Side-chain edits in a nanobody designed against a putative viral peptidase

A tryptophan in a target loop meets two of the starting nanobody's binding loops, at a site that also spans charged helical residues and the target's N-terminus. The target is a putative peptidase from a viral metagenome. All structures and binding effects here are computed predictions, not experimental findings.

Target: MPTDYLSTVDMPLRLSMGRIRSQMQELGYGLLAYCGYRSPQEQARLYRRSRSYAEIVAKMAWYEQHGLSLLAQYLERVGPQAGQIGAHVTQAGPGESWHQYRQAVDAVPVVDSRLCWDYPAVTAAESDAWLMYQTLSGQEGLTWGGAWTVPDACHVQLSFAGSPLDRPYPSAAIAERQIVECAARYGWDD

Starting nanobody: QVQLVESGGGLVQAGASLRLSCAASGSISDVVILVMGWYRQAPGKQRELVAAIKNGGGSTNYADSVKGRFTISRDRAKNMVYLQMNSLKPEDTAVYYCNFLFQRYRGTEDSWGQGTQVTVSS

Backbone model:
Amino acid sequence: MPTDYLSTVDMPLRLSMGRIRSQMQELGYGLLAYCGYRSPQEQARLYRRSRSYAEIVAKMAWYEQHGLSLLAQYLERVGPQAGQIGAHVTQAGPGESWHQYRQAVDAVPVVDSRLCWDYPAVTAAESDAWLMYQTLSGQEGLTWGGAWTVPDACHVQLSFAGSPLDRPYPSAAIAERQIVECAARYGWDD
Amino acid sequence: QVQLVESGGGLVQAGASLRLSCAASGSISDVVILVMGWYRQAPGKQRELVAAIKNGGGSTNYADSVKGRFTISRDRAKNMVYLQMNSLKPEDTAVYYCNFLFQRYRGTEDSWGQGTQVTVSS
């Protein structure tokens, strides 16, 4: 079975997900947390997929203009990778995903020992498992990505904000200090 | 080690249809498949996205040149992805590659098939 990543997220989210999982188990359903923490280096690798060099340069310039030079460096260091020609999988650059702050999880329901990837689901049991995931996430005060304009049904996060770097930013000097502190706090060395 | 094998390519007349299939095998029980997709490469050209489907939620992405003609789908139970190609044109001639993006312990990993030739004659 695939690795479960619930241990990689911060305690408030981990406890909430634990309660959701326990309540789903009482109904005969599982919940696999297949992604938790994602480093800014990994985010940069995913961000570069299907983006031109000019698009990457423009994003780096945007980071520099906002006092976020560390994030520009993650994007610069990644360089072209095998996945660069792959499909767009994220609109979030390094530092722009709650996964880097250990405050987001991607999870998928399990019914009859099978991962229930379809949303909307095709069977009554799978539909019920997804409904429980959605409902219990709401009861825990989490933001469920399935309700977004571009749905992401597997995703839950602690924050209501769409991005940790949402505008308006503080001054460039404050932003730079904050991002350096985040790198230390969350272990962004990778 | 995950191995991807494409099938369904061939030589057809313009306006015809083909269905490509891709099967994943090997050590897939320890990984989560995030995205499945089809890419193509014509002689002298760069490999380009044709269509992709996210495993979670099933959202799709298509190249503009194939929208309305090609349909990507998956079989969630068999770890298979398909490309239905309708109204084929000579400019669709290429080697078509299957790609799966996996979530692993410390990051993601791409796996690629060896490719299947599609040739569309006028």
């Amino acid at each position: 079975m695939p690795t479960d990543y619930l241990s990689t997220v911060d305690m408030p989210l981990r406890l909430s997900m634990g309660r959701i999982r326990s309540q789903m188990q009482e109904l005969g359903y599982g919940l696999l947390a297949y992604c938790g923490y994602r480093s800014p280096q990994e985010q940069a690798r995913l961000y570069r997929r299907s983006r031109s060099y000019a698009e990457i340069v423009a994003k780096m310039a945007w980071y520099e203009q906002h006092g976020l030079s560390l994030l520009a460096q993650y994007l610069e260091r990644v360089g072209p990778q095998a996945g660069q020609i792959g499909a767009h999988v994220t609109q979030a650059g390094p530092g722009e995903s709650w996964h880097q702050y250990r405050q987001a999880v991607d999870a998928v329901p399990v019914v009859d020992s099978r991962l229930c990837w379809d949303y909307p689901a095709v069977t009554a049991a799978e539909s019920d498992a997804w409904l429980m995931y959605q409902t219990l996430s709401g009861q825990e005060g989490l933001t469920w990505g399935g309700a977004w304009t571009v749905p992401d049904a597997c995703h839950v996060q602690l924050s209501f904000a769409g991005s940790p770097l949402d505008r308006p930013y503080p001054s460039a000097a404050i932003a730079e200090r904050q991002i350096v502190e985040c790198a230390a706090r969350y272990g962004w060395d990778d | 080690q995950v191995q991807l094998v494409e099938s369904g390519g061939g030589l057809v007349q313009a306006g015809a249809s083909l269905r490509l299939s891709c099967a994943a095998s090997g050590s897939i029980s320890d990984v989560v498949i995030l995205v499945m997709g089809w890419y193509r490469q014509a002689p002298g050209k760069q490999r380009e996205l044709v269509a992709a489907i996210k495993n979670g939620g099933g959202s799709t992405n298509y190249a503009d040149s194939v929208k309305g003609r090609f349909t990507i789908s998956r079989d969630r139970a068999k770890n298979m992805v398909y490309l239905q190609m309708n109204s084929l044109k000579p400019e669709d001639t290429a080697v078509y590659y299957c790609n799966f993006l996996f979530q692993r312990y410390r990051g993601t990993e791409d796996s690629w098939g060896q490719g299947t030739q599609v040739t569309v004659s006028s």

Numbering is sequential along each chain, not by an antibody scheme. Initially, binder Val32, Asn55 and Gly57 meet target Trp117, while CDR3 reaches target Tyr5, Glu42 and Arg49. Each variant is compared with the baseline, the best design so far, and its edits are kept only where stated.

With G56S/Y105F/G107R/D110Y, the binder is predicted to bind far more weakly than the baseline. No reliable pose emerges. The edits remove CDR3 Asp110's salt bridge to target Arg49 and replace two flexible glycines, but no single cause can be assigned.

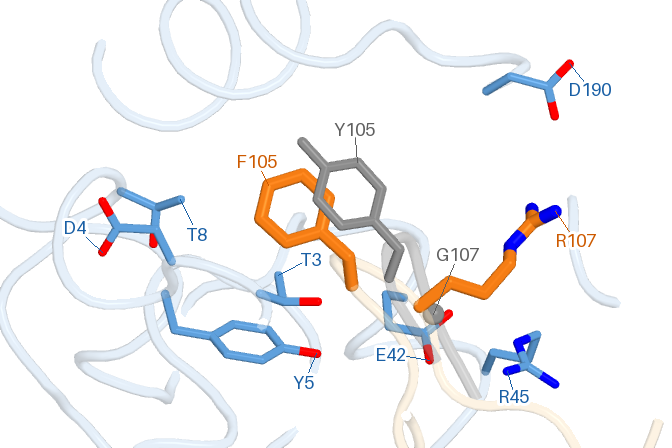
Y105F and G107R near target Tyr5, Glu42 and Arg45, with old side chains gray, new ones orange and target residues blue. Each close-up shows one of several predicted models, with close polar atoms joined by dashes; the description keeps to bonds found in a majority of the models.

For S29M/G57W/R106N/T108Y, predicted binding stays about where it was. In CDR2, Trp57 trades glycine's backbone hydrogen bond with target Trp117 for packing against Tyr119, Pro151 and Ala153. In CDR3, Tyr108 exchanges threonine's hydrogen bonds to target Glu42 and Arg45 for one to Arg38. Binder Met29 and Asn106 make little contact. Gains and losses may cancel.

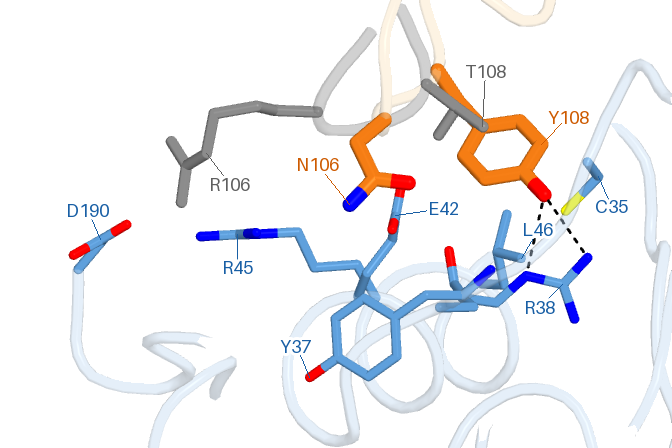
T108Y and R106N near target Arg38, Glu42, Arg45 and Leu46.

K54I yields a binder expected to grip the target more firmly, and it becomes the baseline. CDR2 Lys54 only grazes target Val89, and isoleucine likewise only brushes Ala87 and His88. Binder Gly57 even loses its backbone bond, and Val32 its packing on target Pro2. The contacts do not explain the gain, though a nonpolar side chain may be easier to shield from water here than a charged one.

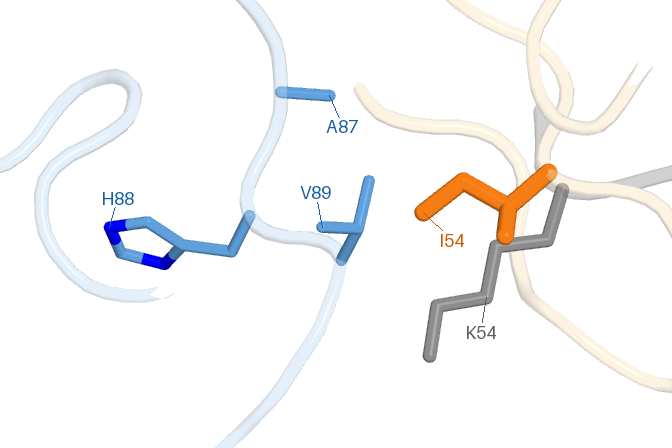
K54I beside target Ala87, His88 and Val89.

Modelled binding improves after G57I/Y105F, and both edits carry forward. CDR3 Phe105 keeps tyrosine's backbone bond to target Tyr5 and extends its packing from Thr3 to Tyr5 and Thr8. Binder Ile57 remains peripheral, and Gly56 loses a backbone bond to target Trp117. Closer ring packing may help, but neither edit is isolated.

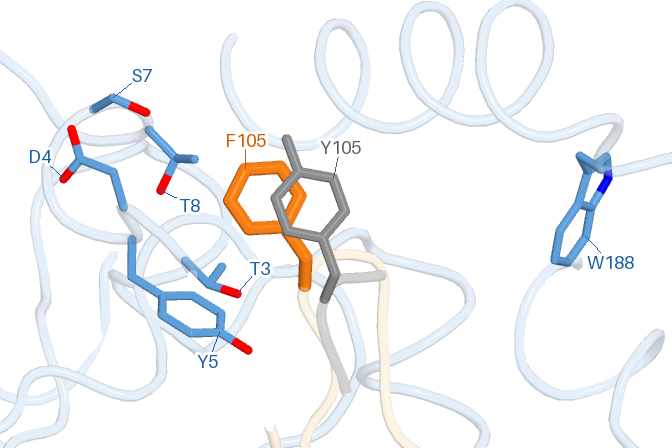
Y105F beside target Thr3, Tyr5 and Thr8.

Once R104L/D110T is introduced, the nanobody becomes a far weaker binder in the prediction, with no dependable pose. CDR3 Arg104 bonds to target Tyr5 through its backbone, which leucine could also do. Threonine cannot replace Asp110's charge opposite target Arg49, making that edit the likelier cause.

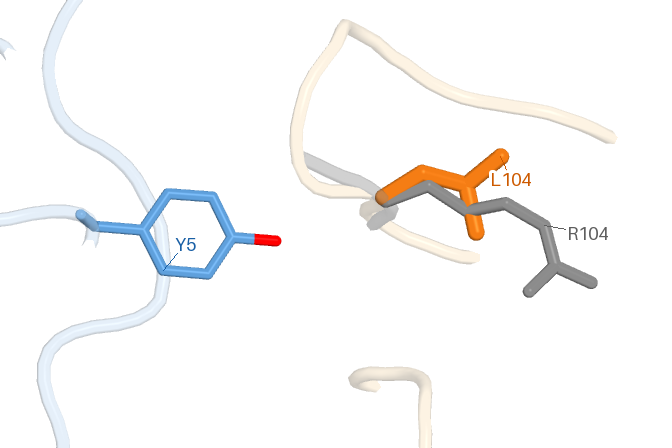
R104L near target Tyr5, with the variant laid onto the earlier design's pose.

With I57V/R104S, the binder is predicted to bind about as strongly as the baseline. CDR2 Val57 settles against target Pro151, and CDR3 Ser104 keeps the backbone bond to Tyr5, suggesting that arginine is dispensable there. Binder Phe105 loses its contacts with target Thr3 and Tyr5, perhaps offset by new ones from binder Val32 and Gln103.

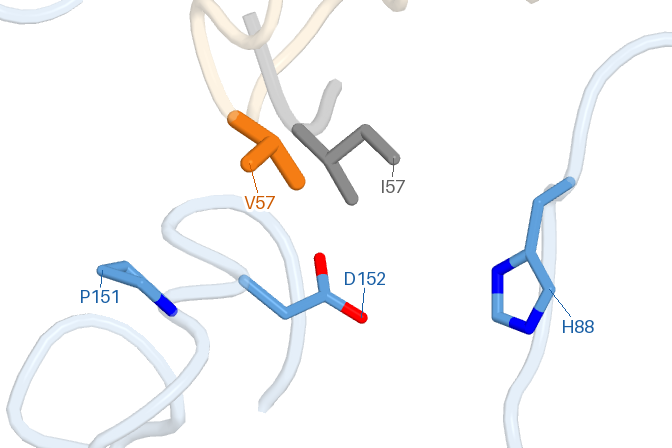
I57V near target His88, Pro151 and Asp152.

In the case of L34W, computed binding is essentially unchanged. CDR1 Leu34 rests against target Tyr34, whereas the larger tryptophan reaches target Leu46 and Val89 instead. One hydrophobic contact appears to substitute for another.

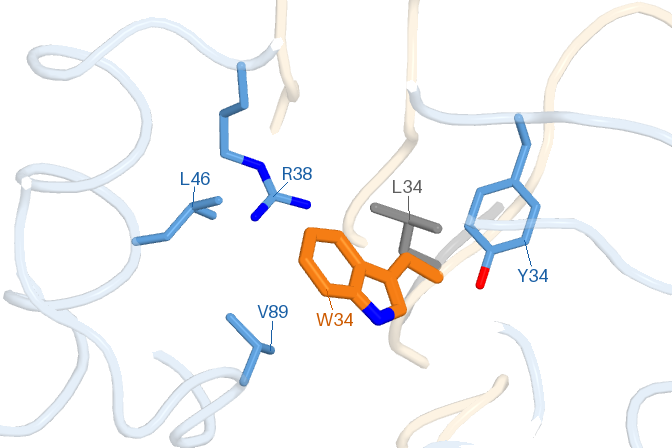
L34W among target Tyr34, Leu46 and Val89.

N55M/R104Y gives a firmer predicted grip and becomes the baseline. CDR2 Met55 lies against target Trp117 as asparagine does, and CDR3 Tyr104 retains the backbone bond to Tyr5. Binder Arg76 gains packing on target Val122, while binder Ile54 loses it on Ala87. Methionine's flexible, nonpolar chain may suit the indole ring better, but the contacts do not reveal which edit helps.

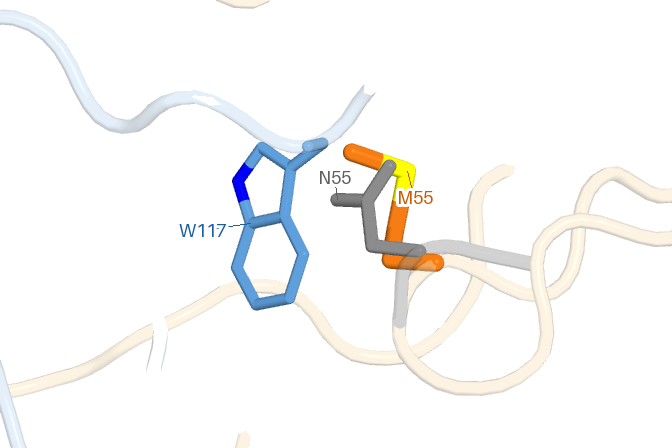
N55M beside target Trp117.

Predicted binding improves after V35E/G56P/I57G/N61L, and all four edits are kept. In CDR1, Val35 scarcely reaches the target, whereas Glu35 forms a salt bridge with Arg49, hydrogen-bonds to the Ala87 backbone and packs against Gly86 and Val89. Binder Tyr39 gives up its contacts with Ala87 and Gly86 in turn. In CDR2, Pro56 rests on target Trp117 and Cys154, the restored Gly57 regains its backbone bond to Trp117, and Leu61 covers Ala87. A second acid at Arg49 and a stiffer CDR2 are both plausible contributors.

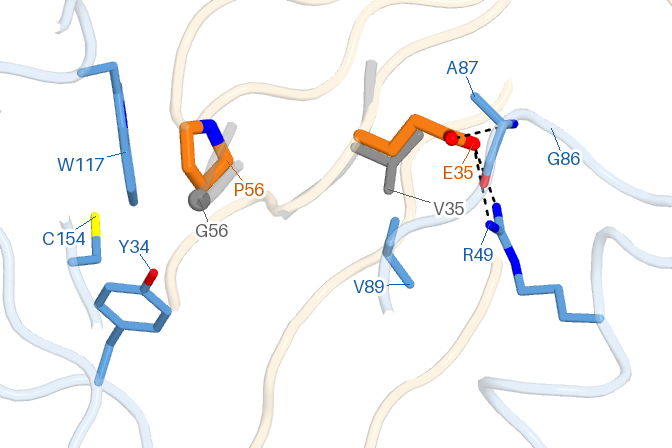
V35E and G56P near target Arg49, Ala87, Val89, Trp117 and Cys154.

Once V32G/R106V is introduced, the nanobody becomes a weaker binder in the model. CDR1 Val32 packs against target Tyr34 and Trp117, which glycine hardly reaches, and binder Leu34 and Glu35 also lose packing despite new contacts nearby. CDR3 position 106 has no lasting contact in either form, so the missing valine at 32 is the likelier cause.

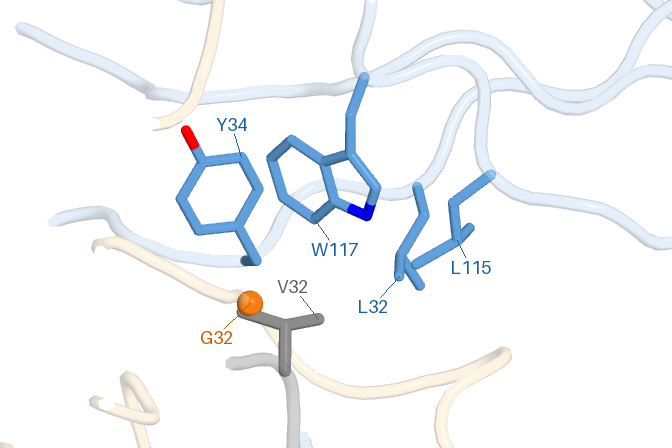
V32G beside target Tyr34 and Trp117.

With D110Y alone, the binder is predicted to bind more weakly. CDR3 Asp110's salt bridge gives way to a tyrosine that only skims target Arg49 and Gly83. Binder Glu35 also loses packing, and Tyr39 a hydrogen bond to the target Gly86 backbone. The acid appears to matter even with Glu35 present.

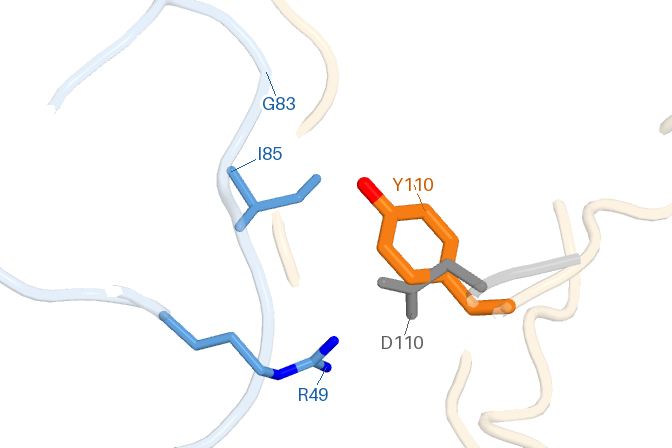
D110Y near target Arg49, Gly83 and Ile85.

For E35I/F105Y, computed binding gets worse. CDR1 Ile35 packs against target Ala87 and Val89 but forfeits glutamate's salt bridge and hydrogen bond. CDR3 Tyr105 reproduces phenylalanine's contacts, which points toward the loss of Glu35 without isolating it.

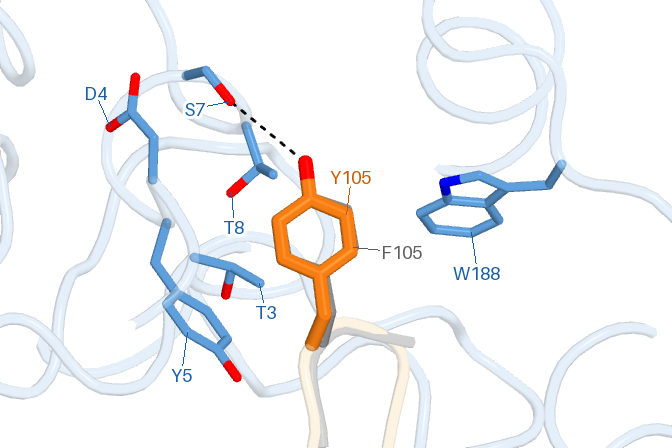
F105Y beside target Thr3, Tyr5 and Thr8.

G57D/D110E yields a binder expected to grip far less firmly, and no convincing pose is found. Glutamate keeps the charge at CDR3 position 110, but its extra length may misplace it against target Arg49. CDR2 Asp57 may disturb the backbone bond to target Trp117 or bring a charge too near target Asp152. Either edit could be responsible.

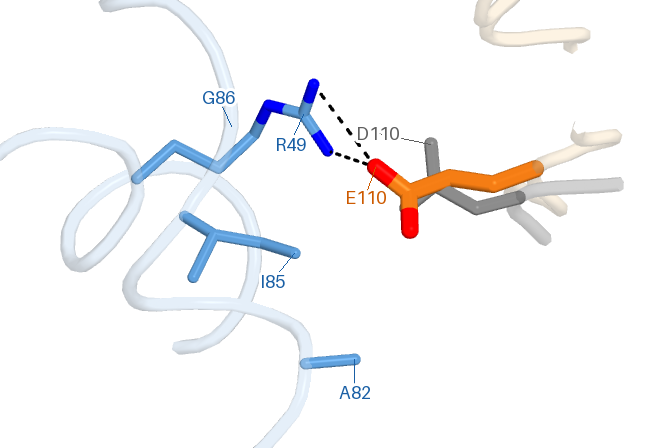
D110E near target Arg49, Ile85 and Gly86.

Modelled binding deteriorates after I33P/D110L. CDR1 position 33 stays marginal to target Trp117, though proline could reshape the loop. CDR3 Leu110 packs against target Ile85 but cannot pair with Arg49, suggesting that hydrophobic contact does not repay the lost salt bridge.

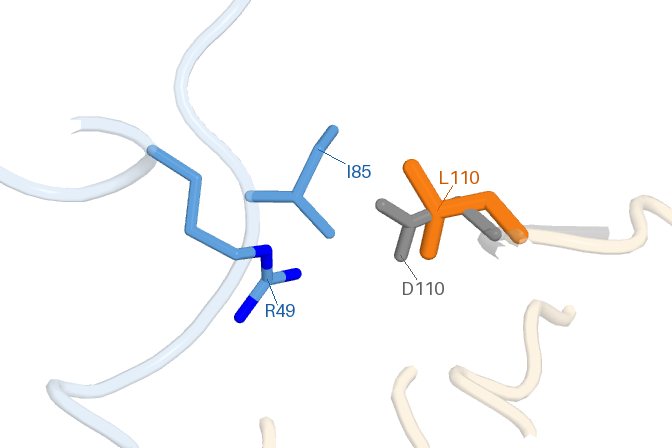
D110L beside target Arg49 and Ile85.

Once N99F/R106Y is introduced, the nanobody is predicted to be neither appreciably tighter nor weaker. In CDR3, Phe99 turns asparagine's glancing contact into packing against target Ile85 and Gly86, while Tyr106, like arginine, finds no steady partner. The contacts do not explain why the added packing brings no gain.

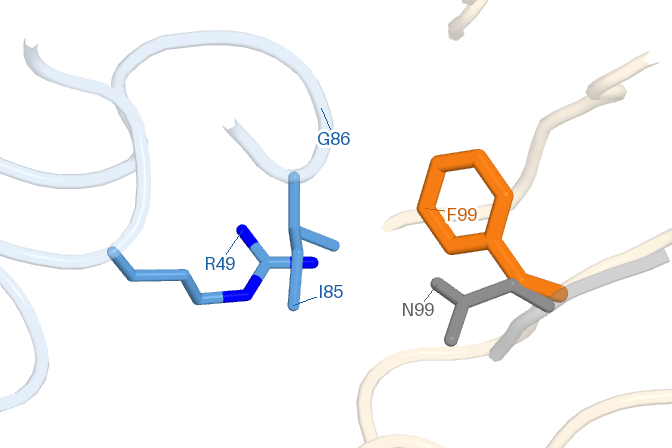
N99F near target Arg49, Ile85 and Gly86.

The best design carries V35E/K54I/N55M/G56P/N61L/R104Y/Y105F. It is predicted to bind far better than the starting nanobody, with a confidently modelled interface.

Final nanobody: QVQLVESGGGLVQAGASLRLSCAASGSISDVVILEMGWYRQAPGKQRELVAAIIMPGGSTLYADSVKGRFTISRDRAKNMVYLQMNSLKPEDTAVYYCNFLFQYFRGTEDSWGQGTQVTVSS

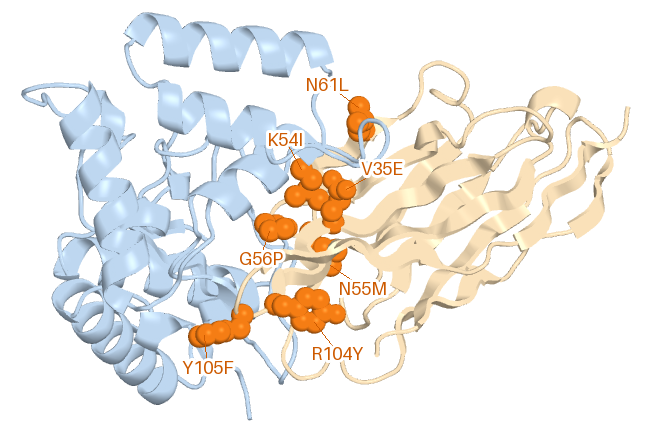
The final complex, with the target pale blue, the binder pale orange and side chains that differ from the start as orange spheres.

The predictions favor acids at binder positions 35 and 110 facing target Arg49, specifically glutamate at 35 and aspartate at 110. Around target Trp117 they favor the nonpolar Val32, Met55 and Pro56, with Gly57 supplying a backbone bond, although other uncharged residues are tolerated at 57. Binder Ile54 and Leu61 suit target Ala87, and an aromatic ring at 105 suits the target's N-terminal stretch, where position 104 bonds through its backbone. Binder Arg74 and Arg76 pair with target Asp118, and Arg76 also with Glu126, though neither is varied here. The predictions argue against replacing either acid and, less conclusively, against glycine at 32 or aspartate at 57. Extra aromatic bulk at 34, 99 or 106 brings no evident benefit.